# Tuning a minibinder against a Hepatospora trafficking subunit

The target is a trafficking protein particle complex subunit from Hepatospora eriocheir, possibly just one domain of it: MKSEIKEFYIVNESGNLIYSKTNKNLSKNDECILASSLTSLYEIAKEVLNSNNNSLFICMKENEISIYRTLTNLTFIFLAEGRVSENYFGKIYKKFSMCVLSNPFYNTNMTCDDFY

The starting design is a 94-residue minibinder: GKRRKQQRKLRKLARRLKNRLKKAGYDKYSNNDFQILFDALDYIGNNPPDTFGESDDDDDDDDDDEEIDKLAKKFFDQLEARKKEAEEEEEEEN

The predicted pose of the binder on its target:
Amino acid sequence: MKSEIKEFYIVNESGNLIYSKTNKNLSKNDECILASSLTSLYEIAKEVLNSNNNSLFICMKENEISIYRTLTNLTFIFLAEGRVSENYFGKIYKKFSMCVLSNPFYNTNMTCDDFY
Amino acid sequence: GKRRKQQRKLRKLARRLKNRLKKAGYDKYSNNDFQILFDALDYIGNNPPDTFGESDDDDDDDDDDEEIDKLAKKFFDQLEARKKEAEEEEEEEN
């Protein structure tokens, strides 16, 4: 059984959306606003709880938001019907890291369509 | 204890954010664009997760609504800045 990711976003340390993959027909600006808002929610929740945890899971009625913060302060945001496991995130992060490491002049305008 | 106070703070924060977003019309902005955020805030406001906190209970015992207001305002200001940028881009093209 596979759990399909409905929405997936990567937000950098500055709050900019550097990757998105969604089946919905959202404008790029709406995707940026949504992803940065979810990143801010993670940061505020972590501050309120005084938590050192690098992940956040919000289990809603039919969907679950899984947020992972990396050591390099990138924020990976997943929306799926179930929780995105640490193992699955690890696979995604490896692919992303290989994409970034192969480009020594990484910038915020780069698309990573080939990475997934 | 302290974890119950932190859960109350998070619950208050989630409700405060939801109210600010509704006053600004984000519940009417697009049916599905921000619904995920409202659903998350509703869930946190009613069922604050204990799994957020892995820290111990030696933190400051602060029940200050001013801190919650500052955090909610920060969140809202960031959101409004991003929306304003999007509106400026659309006007330039039209």
């Amino acid at each position: 059984m596979k759990s399909e990711i409905k929405e997936f976003y990567i937000v950098n340390e500055s709050g900019n959306l550097i990757y998105s993959k969604t089946n919905k027909n959202l404008s790029k600006n709406d995707e940026c606003i949504l992803a940065s808002s979810l990143t801010s929610l993670y940061e505020i929740a972590k501050e309120v709880l005084n938590s050192n945890n690098n992940s956040l899971f919000i289990c809603m009625k039919e969907n679950e938001i899984s947020i992972y913060r990396t050591l390099t302060n990138l924020t990976f945001i997943f929306l799926a019907e179930g929780r995105v496991s640490e193992n699955y995130f690890g696979k995604i992060y490896k692919k992303f890291s290989m994409c970034v490491l192969s480009n020594p002049f990484y910038n915020t305008n780069m698309t990573c369509d080939d990475f997934y | 204890g302290k974890r119950r106070k932190q859960q109350r703070k998070l619950r208050k924060l989630a409700r405060r954010l939801k109210n600010r977003l509704k006053k600004a019309g984000y519940d009417k902005y697009s049916n599905n664009d921000f619904q995920i955020l409202f659903d998350a805030l509703d869930y946190i406001g009613n069922n604050p997760p204990d799994t957020f906190g892995e820290s111990d209970d030696d933190d400051d015992d602060d029940d200050d609504d001013e801190e919650i207001d500052k955090l909610a305002k920060k969140f809202f200001d960031q959101l409004e800045a991003r929306k304003k940028e999007a509106e400026e881009e659309e006007e330039e093209e039209n």

The site centres on a target helix that runs from polar N29 and D30, past I33 and several serines, to hydrophobic L41, I44, V48 and L49. Nearby lie the target's I58, on a strand, and M60, in a loop. The binder meets this surface with three helices, with a loop linking the second and third.

All structures here are computed, and every statement about binding is inferred from them, with nothing measured. Each mutant is built on the running best and compared with it, and changes always refer to binder residues.

## 1. What happens with aromatics on helix 1 and a leucine on helix 2?

Together, Q6F, L10W and D39L come out behind in the prediction. Binder Q6 hydrogen-bonds to the backbone of target L49, L10 nestles against target A45, V48 and L49, and D39 only grazes target M60. The mutant has no reliable docking position. Phenylalanine cannot make that hydrogen bond and tryptophan may be too large, but neither can be singled out.

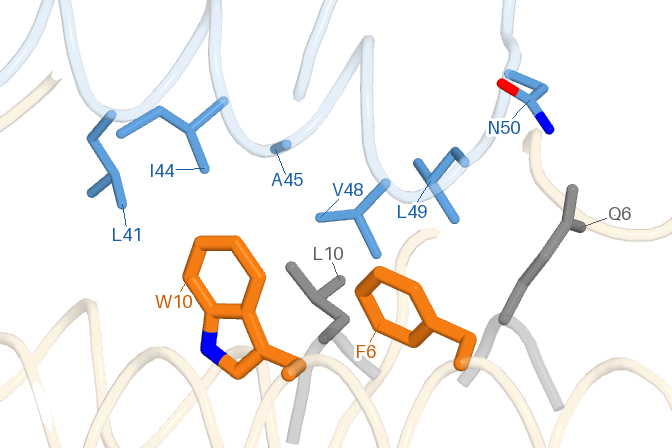
L10W and Q6F near target A45, V48 and L49, with old side chains gray, new ones orange and target residues blue. These views use one predicted model apiece and draw its polar contacts as dashes; the description keeps to bonds found in a majority of the models.

## 2. How do a tyrosine at 33 and a lysine at 82 fare?

The mutant with D33Y and R82K comes out ahead in the prediction and becomes the running best. Binder D33 sits close to target D30, an awkward pairing of negative charges. Tyrosine removes the charge, keeps contact with target L26 and D30, and reaches I33.

K82 gives up arginine's hydrogen bond to the backbone of target G15, but still touches target S36 and adds I33. Binder N31 also replaces Y29 as the hydrogen-bond partner of target D30. Relieving the repulsion is a plausible reason for the gain, though the changes arrive together.

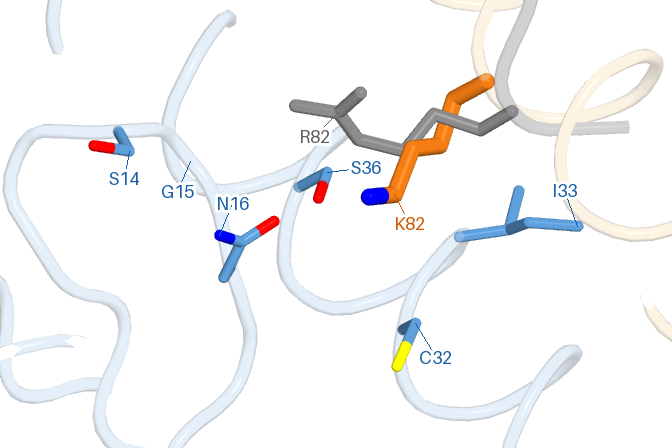
R82K beside target G15, I33 and S36.

## 3. What about larger side chains around target I33 and I58?

F34Y, A40L and K83F come out behind in the prediction, with no dependable placement on the target. In the running best, binder F34 and K83 lean on target I33, and A40 on target I58. Alanine making contact suggests a close approach, which leucine might crowd.

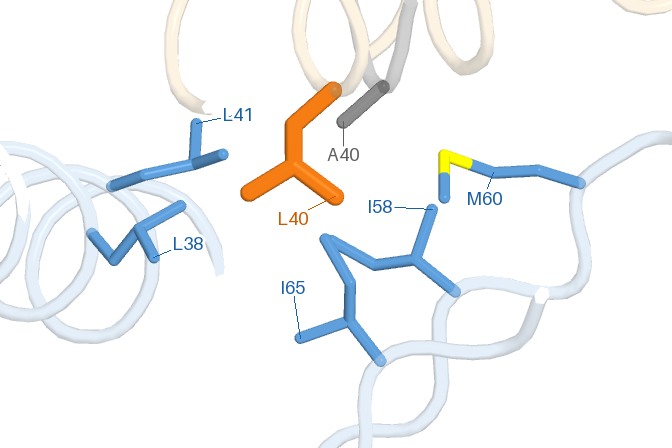
A40L, laid onto the earlier design's pose, near target L41, I58 and M60.

## 4. Does added positive charge suit the site?

Combining Q6R, L10I and Y43K gives a mutant that comes out behind in the prediction. Binder Q6 and L10 both meet target L49, while Y43 rests on target C59 and M60 and hydrogen-bonds to the C59 backbone. Lysine removes that ring, and isoleucine reshapes a hydrophobic contact. The new complex is too uncertain to show which change matters.

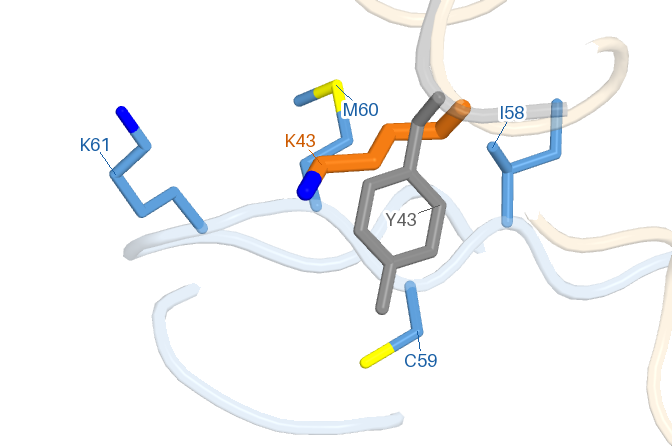
Y43K next to target C59 and M60.

## 5. How does helix 1 respond to a phenylalanine and two valines?

Q6F, L10V and L13V come out far behind in the prediction, and the binder finds no convincing pose. Its leucines had reached target A45, L49 and I44. Valine is shorter and less comfortable in a helix, so it may weaken this patch just as Q6F removes the hydrogen bond at its edge.

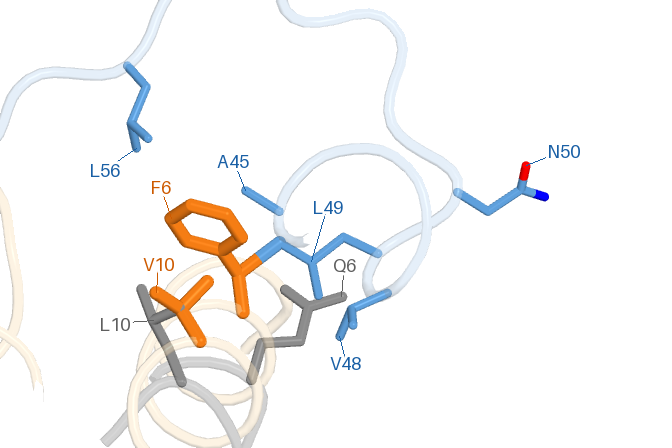
Q6F and L10V by target A45, V48 and L49.

## 6. What if a leucine, a methionine and an aspartate go in together?

The prediction puts Q6L, A40M and L41D far behind, without a trustworthy complex. Binder L41 normally meets the target's own L41, and aspartate would press a charge against that greasy side chain. Methionine also adds bulk where A40 faces target I58, and Q6L forfeits the hydrogen bond to target L49. Any of these could contribute.

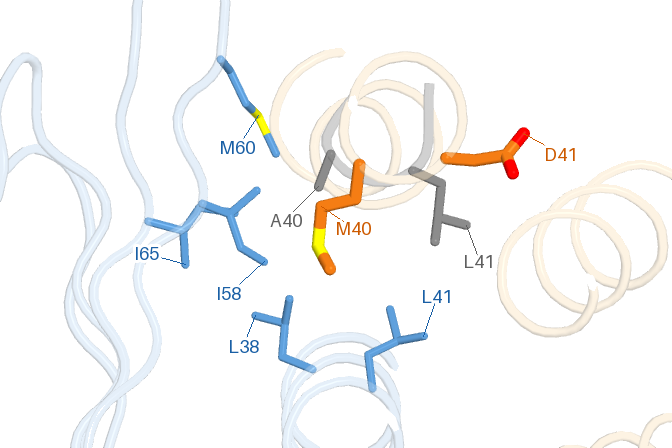
A40M and L41D near target L38, L41 and I58.

## 7. What do three tyrosines do?

With F34Y, A40Y and E89Y, the mutant comes out behind in the prediction and cannot be docked with confidence. Binder F34 touches target I33, A40 touches target I58, and E89 just brushes target N29. Leucine, methionine and now tyrosine at 40 all appear in losing mutants, which suggests limited room, though each comes with other changes.

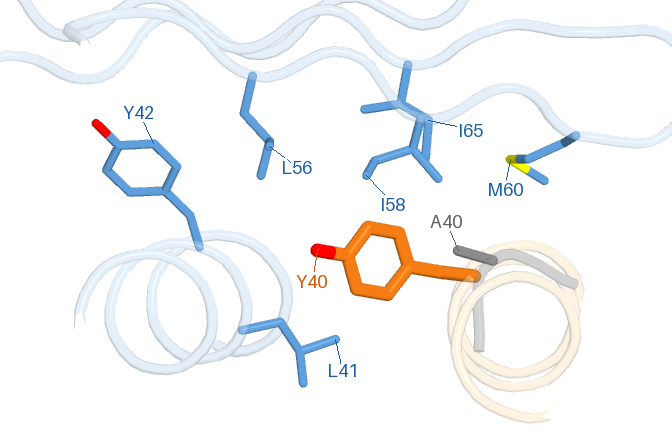
A40Y among target L41, L56, I58 and M60.

## 8. Can helix 3 exchange a phenylalanine and a leucine?

F75L with L79F comes out behind in the prediction. Binder F75 spreads across target S37, S40, L41 and I44, whereas L79 only skims target I33 and S37. The swap moves the ring a helical turn away from a broad contact, which may explain why no clear pose emerges.

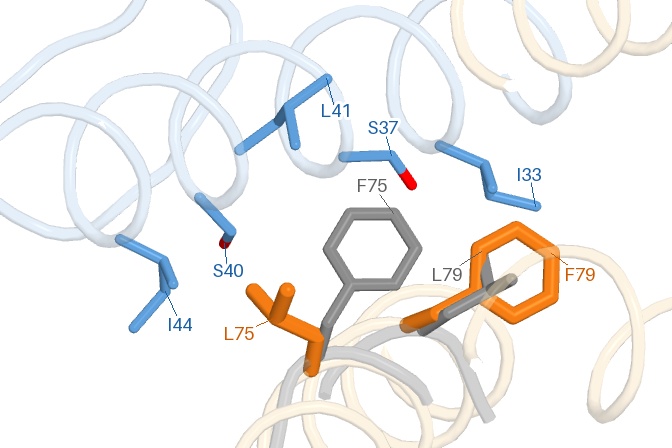
F75L and L79F along target I33, S37, S40, L41 and I44.

## 9. What follows from changing the residues that face target I44 and V48?

In the prediction, K9F, L13P and F75N come out far behind, with the binder's placement unresolved. Binder K9 lies against target V48, and both L13 and F75 touch target I44. Proline tends to break helices, and small, polar asparagine is a poor stand-in for a hydrophobic ring, so both neighbours of target I44 are probably compromised.

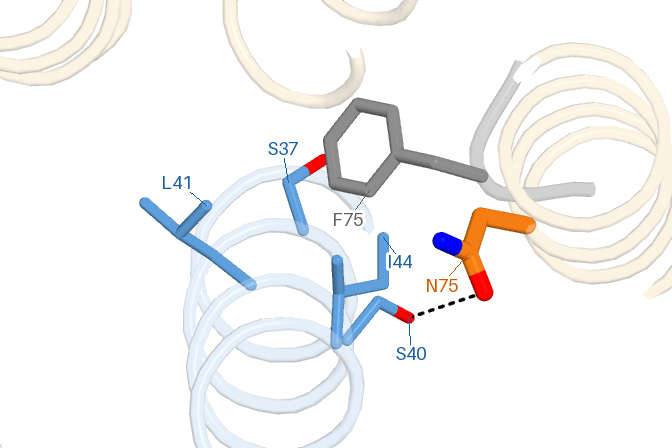
F75N facing target S37, S40, L41 and I44.

## 10. How about trimming position 43 and altering the loop?

Y43A, P49A and T51D come out ahead in the prediction, and all three enter the running best. Binder A43 keeps contact with target M60 but loses tyrosine's hydrogen bond and contact with C59. Loop positions 49 and 51 have no lasting contact before or after. Elsewhere, binder I44 gains contact with target L41, while N31 loses its bond to target D30.

These contacts do not readily explain the gain. Less bulk might let helix 2 settle, or removing proline might free the loop.

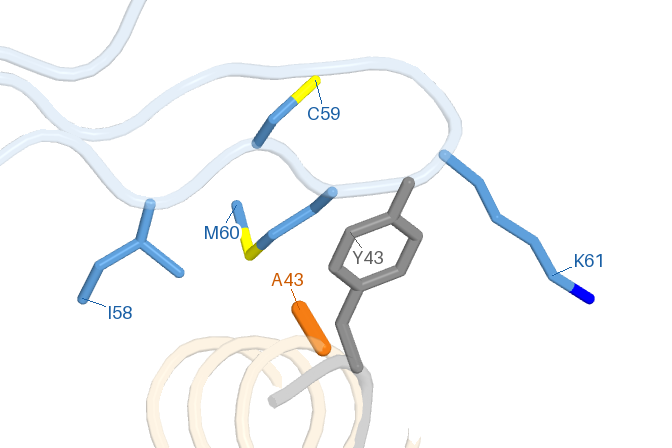
Y43A beside target C59 and M60.

## 11. What do a glutamine at 10 and an arginine at 90 bring?

The L10Q and E90R mutant comes out far behind in the prediction. Binder L10 fits against target A45, V48 and L49, but polar glutamine hardly reaches them. Position 90 only grazes target N29 either way. The lost hydrophobic contact is the likelier cause, although the charge reversal is not tested separately.

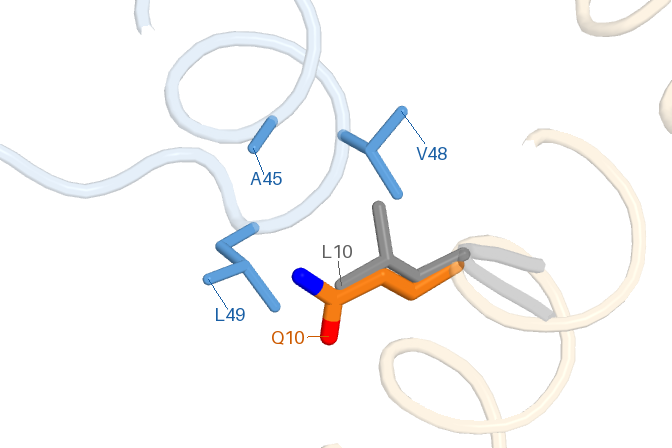
L10Q opposite target A45, V48 and L49.

## 12. How does leucine at 75 do alongside a proline at 32?

N32P and F75L come out behind in the prediction. Binder N32 scarcely meets target K24, while proline contacts both K24 and L26, and binder N31 regains its bond to target D30. However, L75 keeps target S40, L41 and I44 but drops S37, and binder K82 loses target I33. As in mutant 8, leucine may be too small to replace the ring.

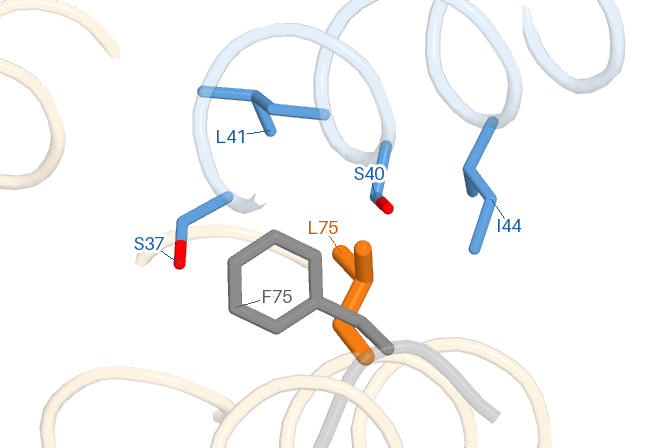
F75L against target S37, S40, L41 and I44.

## 13. What happens when arginine at 6 joins two loop changes?

Q6R, P48K and S55L come out ahead in the prediction, making this the running best. Like glutamine, binder R6 touches target L49 and hydrogen-bonds to its backbone, but it also reaches the backbone of N50. Q6R was in losing mutant 4 too, so its partners or background evidently matter.

The loop now engages. Binder P48 and S55 had no stable contacts, whereas K48 pairs backbone to backbone with target C59, and L55 brushes target L49, N50 and S51. Binder A49 meets target I58, D50 pairs with the backbone of target F57, and D51 forms a salt bridge with target K46. Proline lacks a backbone NH and restricts the chain, so replacing it may let the loop lie along the target strand.

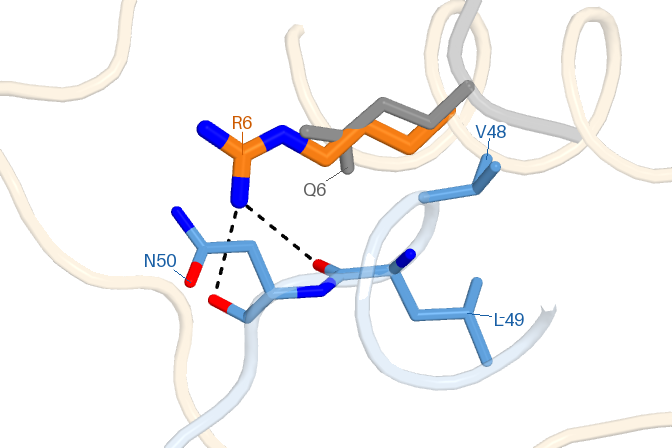
Q6R near target V48, L49 and N50.

## 14. Does a charge reversal in the loop, with two subtle changes, matter?

D39E, G45A and D50K come out behind in the prediction. Binder position 39 still only skims target M60, position 45 still has no settled contact, and K50 preserves the backbone bond to target F57. The losses are elsewhere: binder R6 drops its bonds to target L49 and N50, and A49 leaves target I58. A shift in the loop could be responsible.

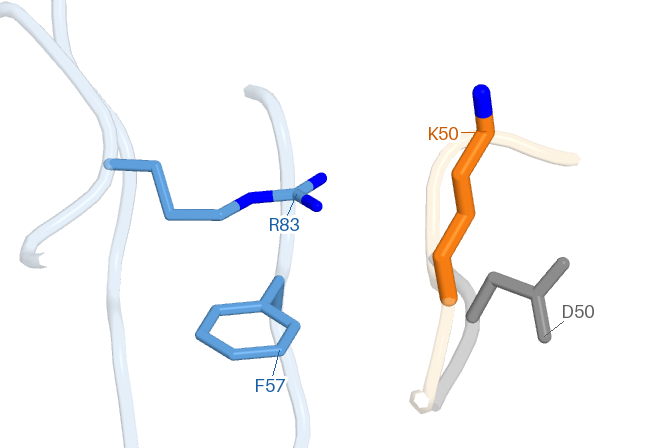
D50K with target F57 and R83.

## 15. What about larger residues at 43 and 49 and a shorter one at 54?

This mutant, A43M with A49L and E54D, comes out far behind in the prediction. Binder M43 still touches target M60, but L49 loses alanine's contact with target I58, and D54 loses glutamate's hydrogen bonds to target N52.

Binder K48 also unpairs from target C59, R6 lets go of target N50, and I36 leaves target L34. New contacts from helix 3 to target G15 and N29 apparently cannot compensate for the loosened loop.

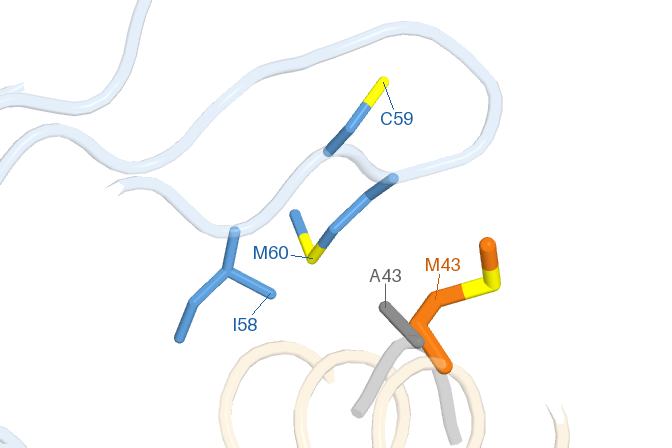
A43M by target I58, C59 and M60.

## 16. How do a proline in helix 2 and a leucine in helix 3 fare?

L41P and K83L come out far behind in the prediction, leaving no credible pose. Binder L41 had contacted target L41, and K83 target I33. Proline could both remove a hydrophobic contact and distort helix 2, making it the stronger suspect.

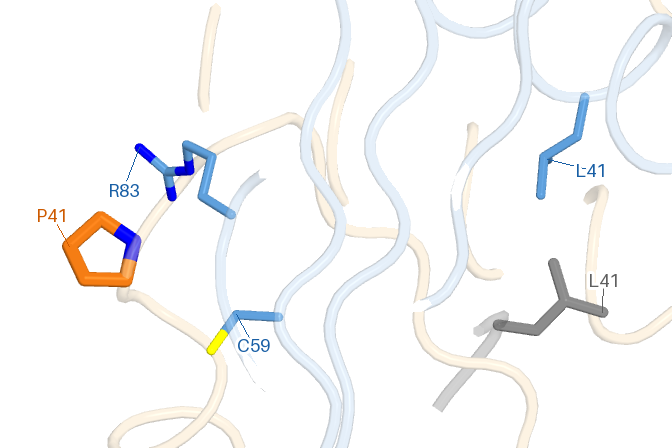
L41P, laid onto the earlier design's pose, with target L41, C59 and R83.

## 17. What comes of a tryptophan, a serine and an arginine?

L17W, A40S and L55R together come out far behind in the prediction. Binder W17 meets target L41 more fully than leucine did, and S40 stays against target I58, but R55 loses leucine's light touch on target L49, N50 and S51.

Binder L37 gains target S37, and D50 gains a salt bridge to target R83. Yet R6 loses its bond to target N50, A49 leaves target I58, and E54 unpairs from target N52. Again, a disturbed loop may outweigh the additions.

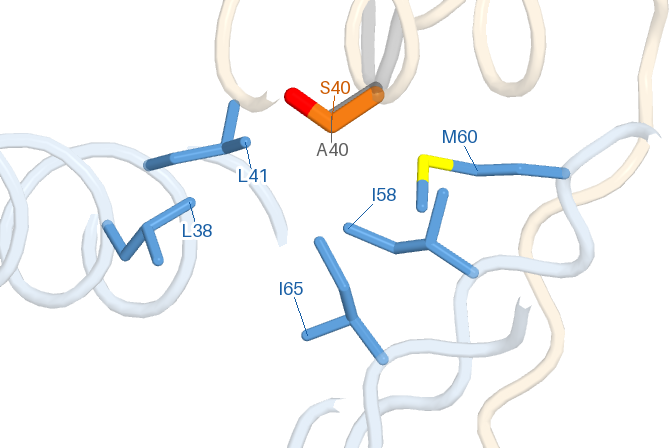
A40S near target L41, I58 and M60.

## 18. Is there a place for aromatics at 39, 44 and 51?

D39W, I44Y and D51Y come out far behind in the prediction, with no well-defined complex. Binder D39 is marginal, but I44 sits against target L41 and I58, where tyrosine may not fit. D51 holds the salt bridge to target K46 and hydrogen-bonds to target S51 and N53, and tyrosine cannot supply its charge.

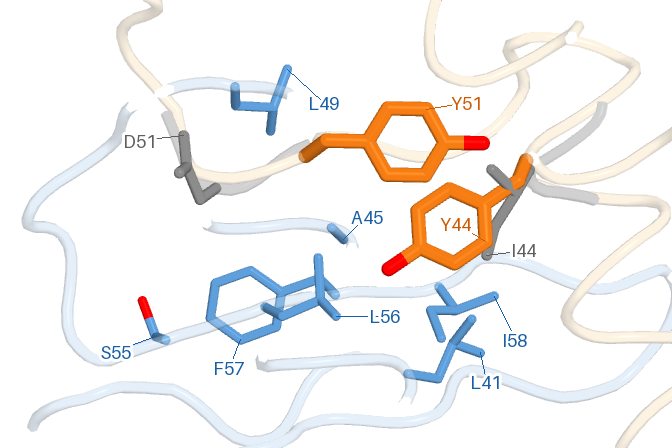
D51Y and I44Y around target L41, L49, F57 and I58.

## What does this target want?

The overall best is mutant 13, which comes out far ahead of the start in the prediction and has a confidently modelled interface. It carries Q6R, D33Y, Y43A, P48K, P49A, T51D, S55L and R82K.

Its sequence is: GKRRKRQRKLRKLARRLKNRLKKAGYDKYSNNYFQILFDALDAIGNNKADDFGELDDDDDDDDDDEEIDKLAKKFFDQLEAKKKEAEEEEEEEN

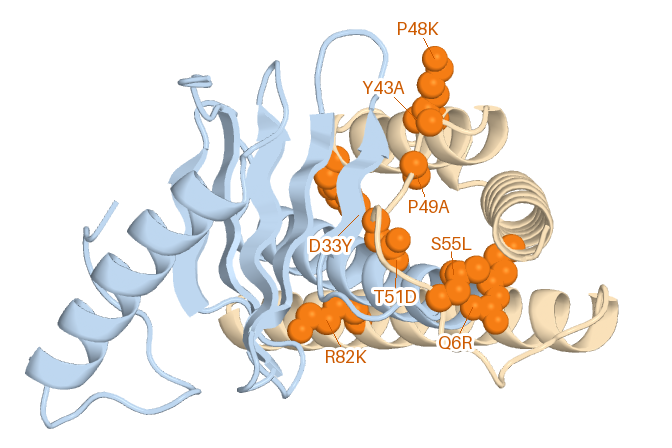
The final complex, with the target pale blue, the binder pale orange and side chains that differ from the start as orange spheres.

Since every mutant combines changes, the preferences at single positions are inferences. The predictions favor a hydrophobic core against target L41, I44, A45 and L49, supplied by binder L10, L13, L41, I44, L71 and the ring of F75. At its edge, binder position 6 suits a donor such as arginine that can reach the target backbone.

Near target D30 and I33, they favor a neutral aromatic at binder 33, accompanied by lysine at 82. Near target I58 and M60, they favor alanine at binder 40, 43 and 49. The loop does best without prolines at 48 and 49, with its backbone paired to target F57, C59 and N52, and with aspartate at 51 facing target K46.

The predictions discourage polar or smaller replacements in the core, prolines within the contacting helices, extra bulk against target I58, and changes that pull the loop off the target strand.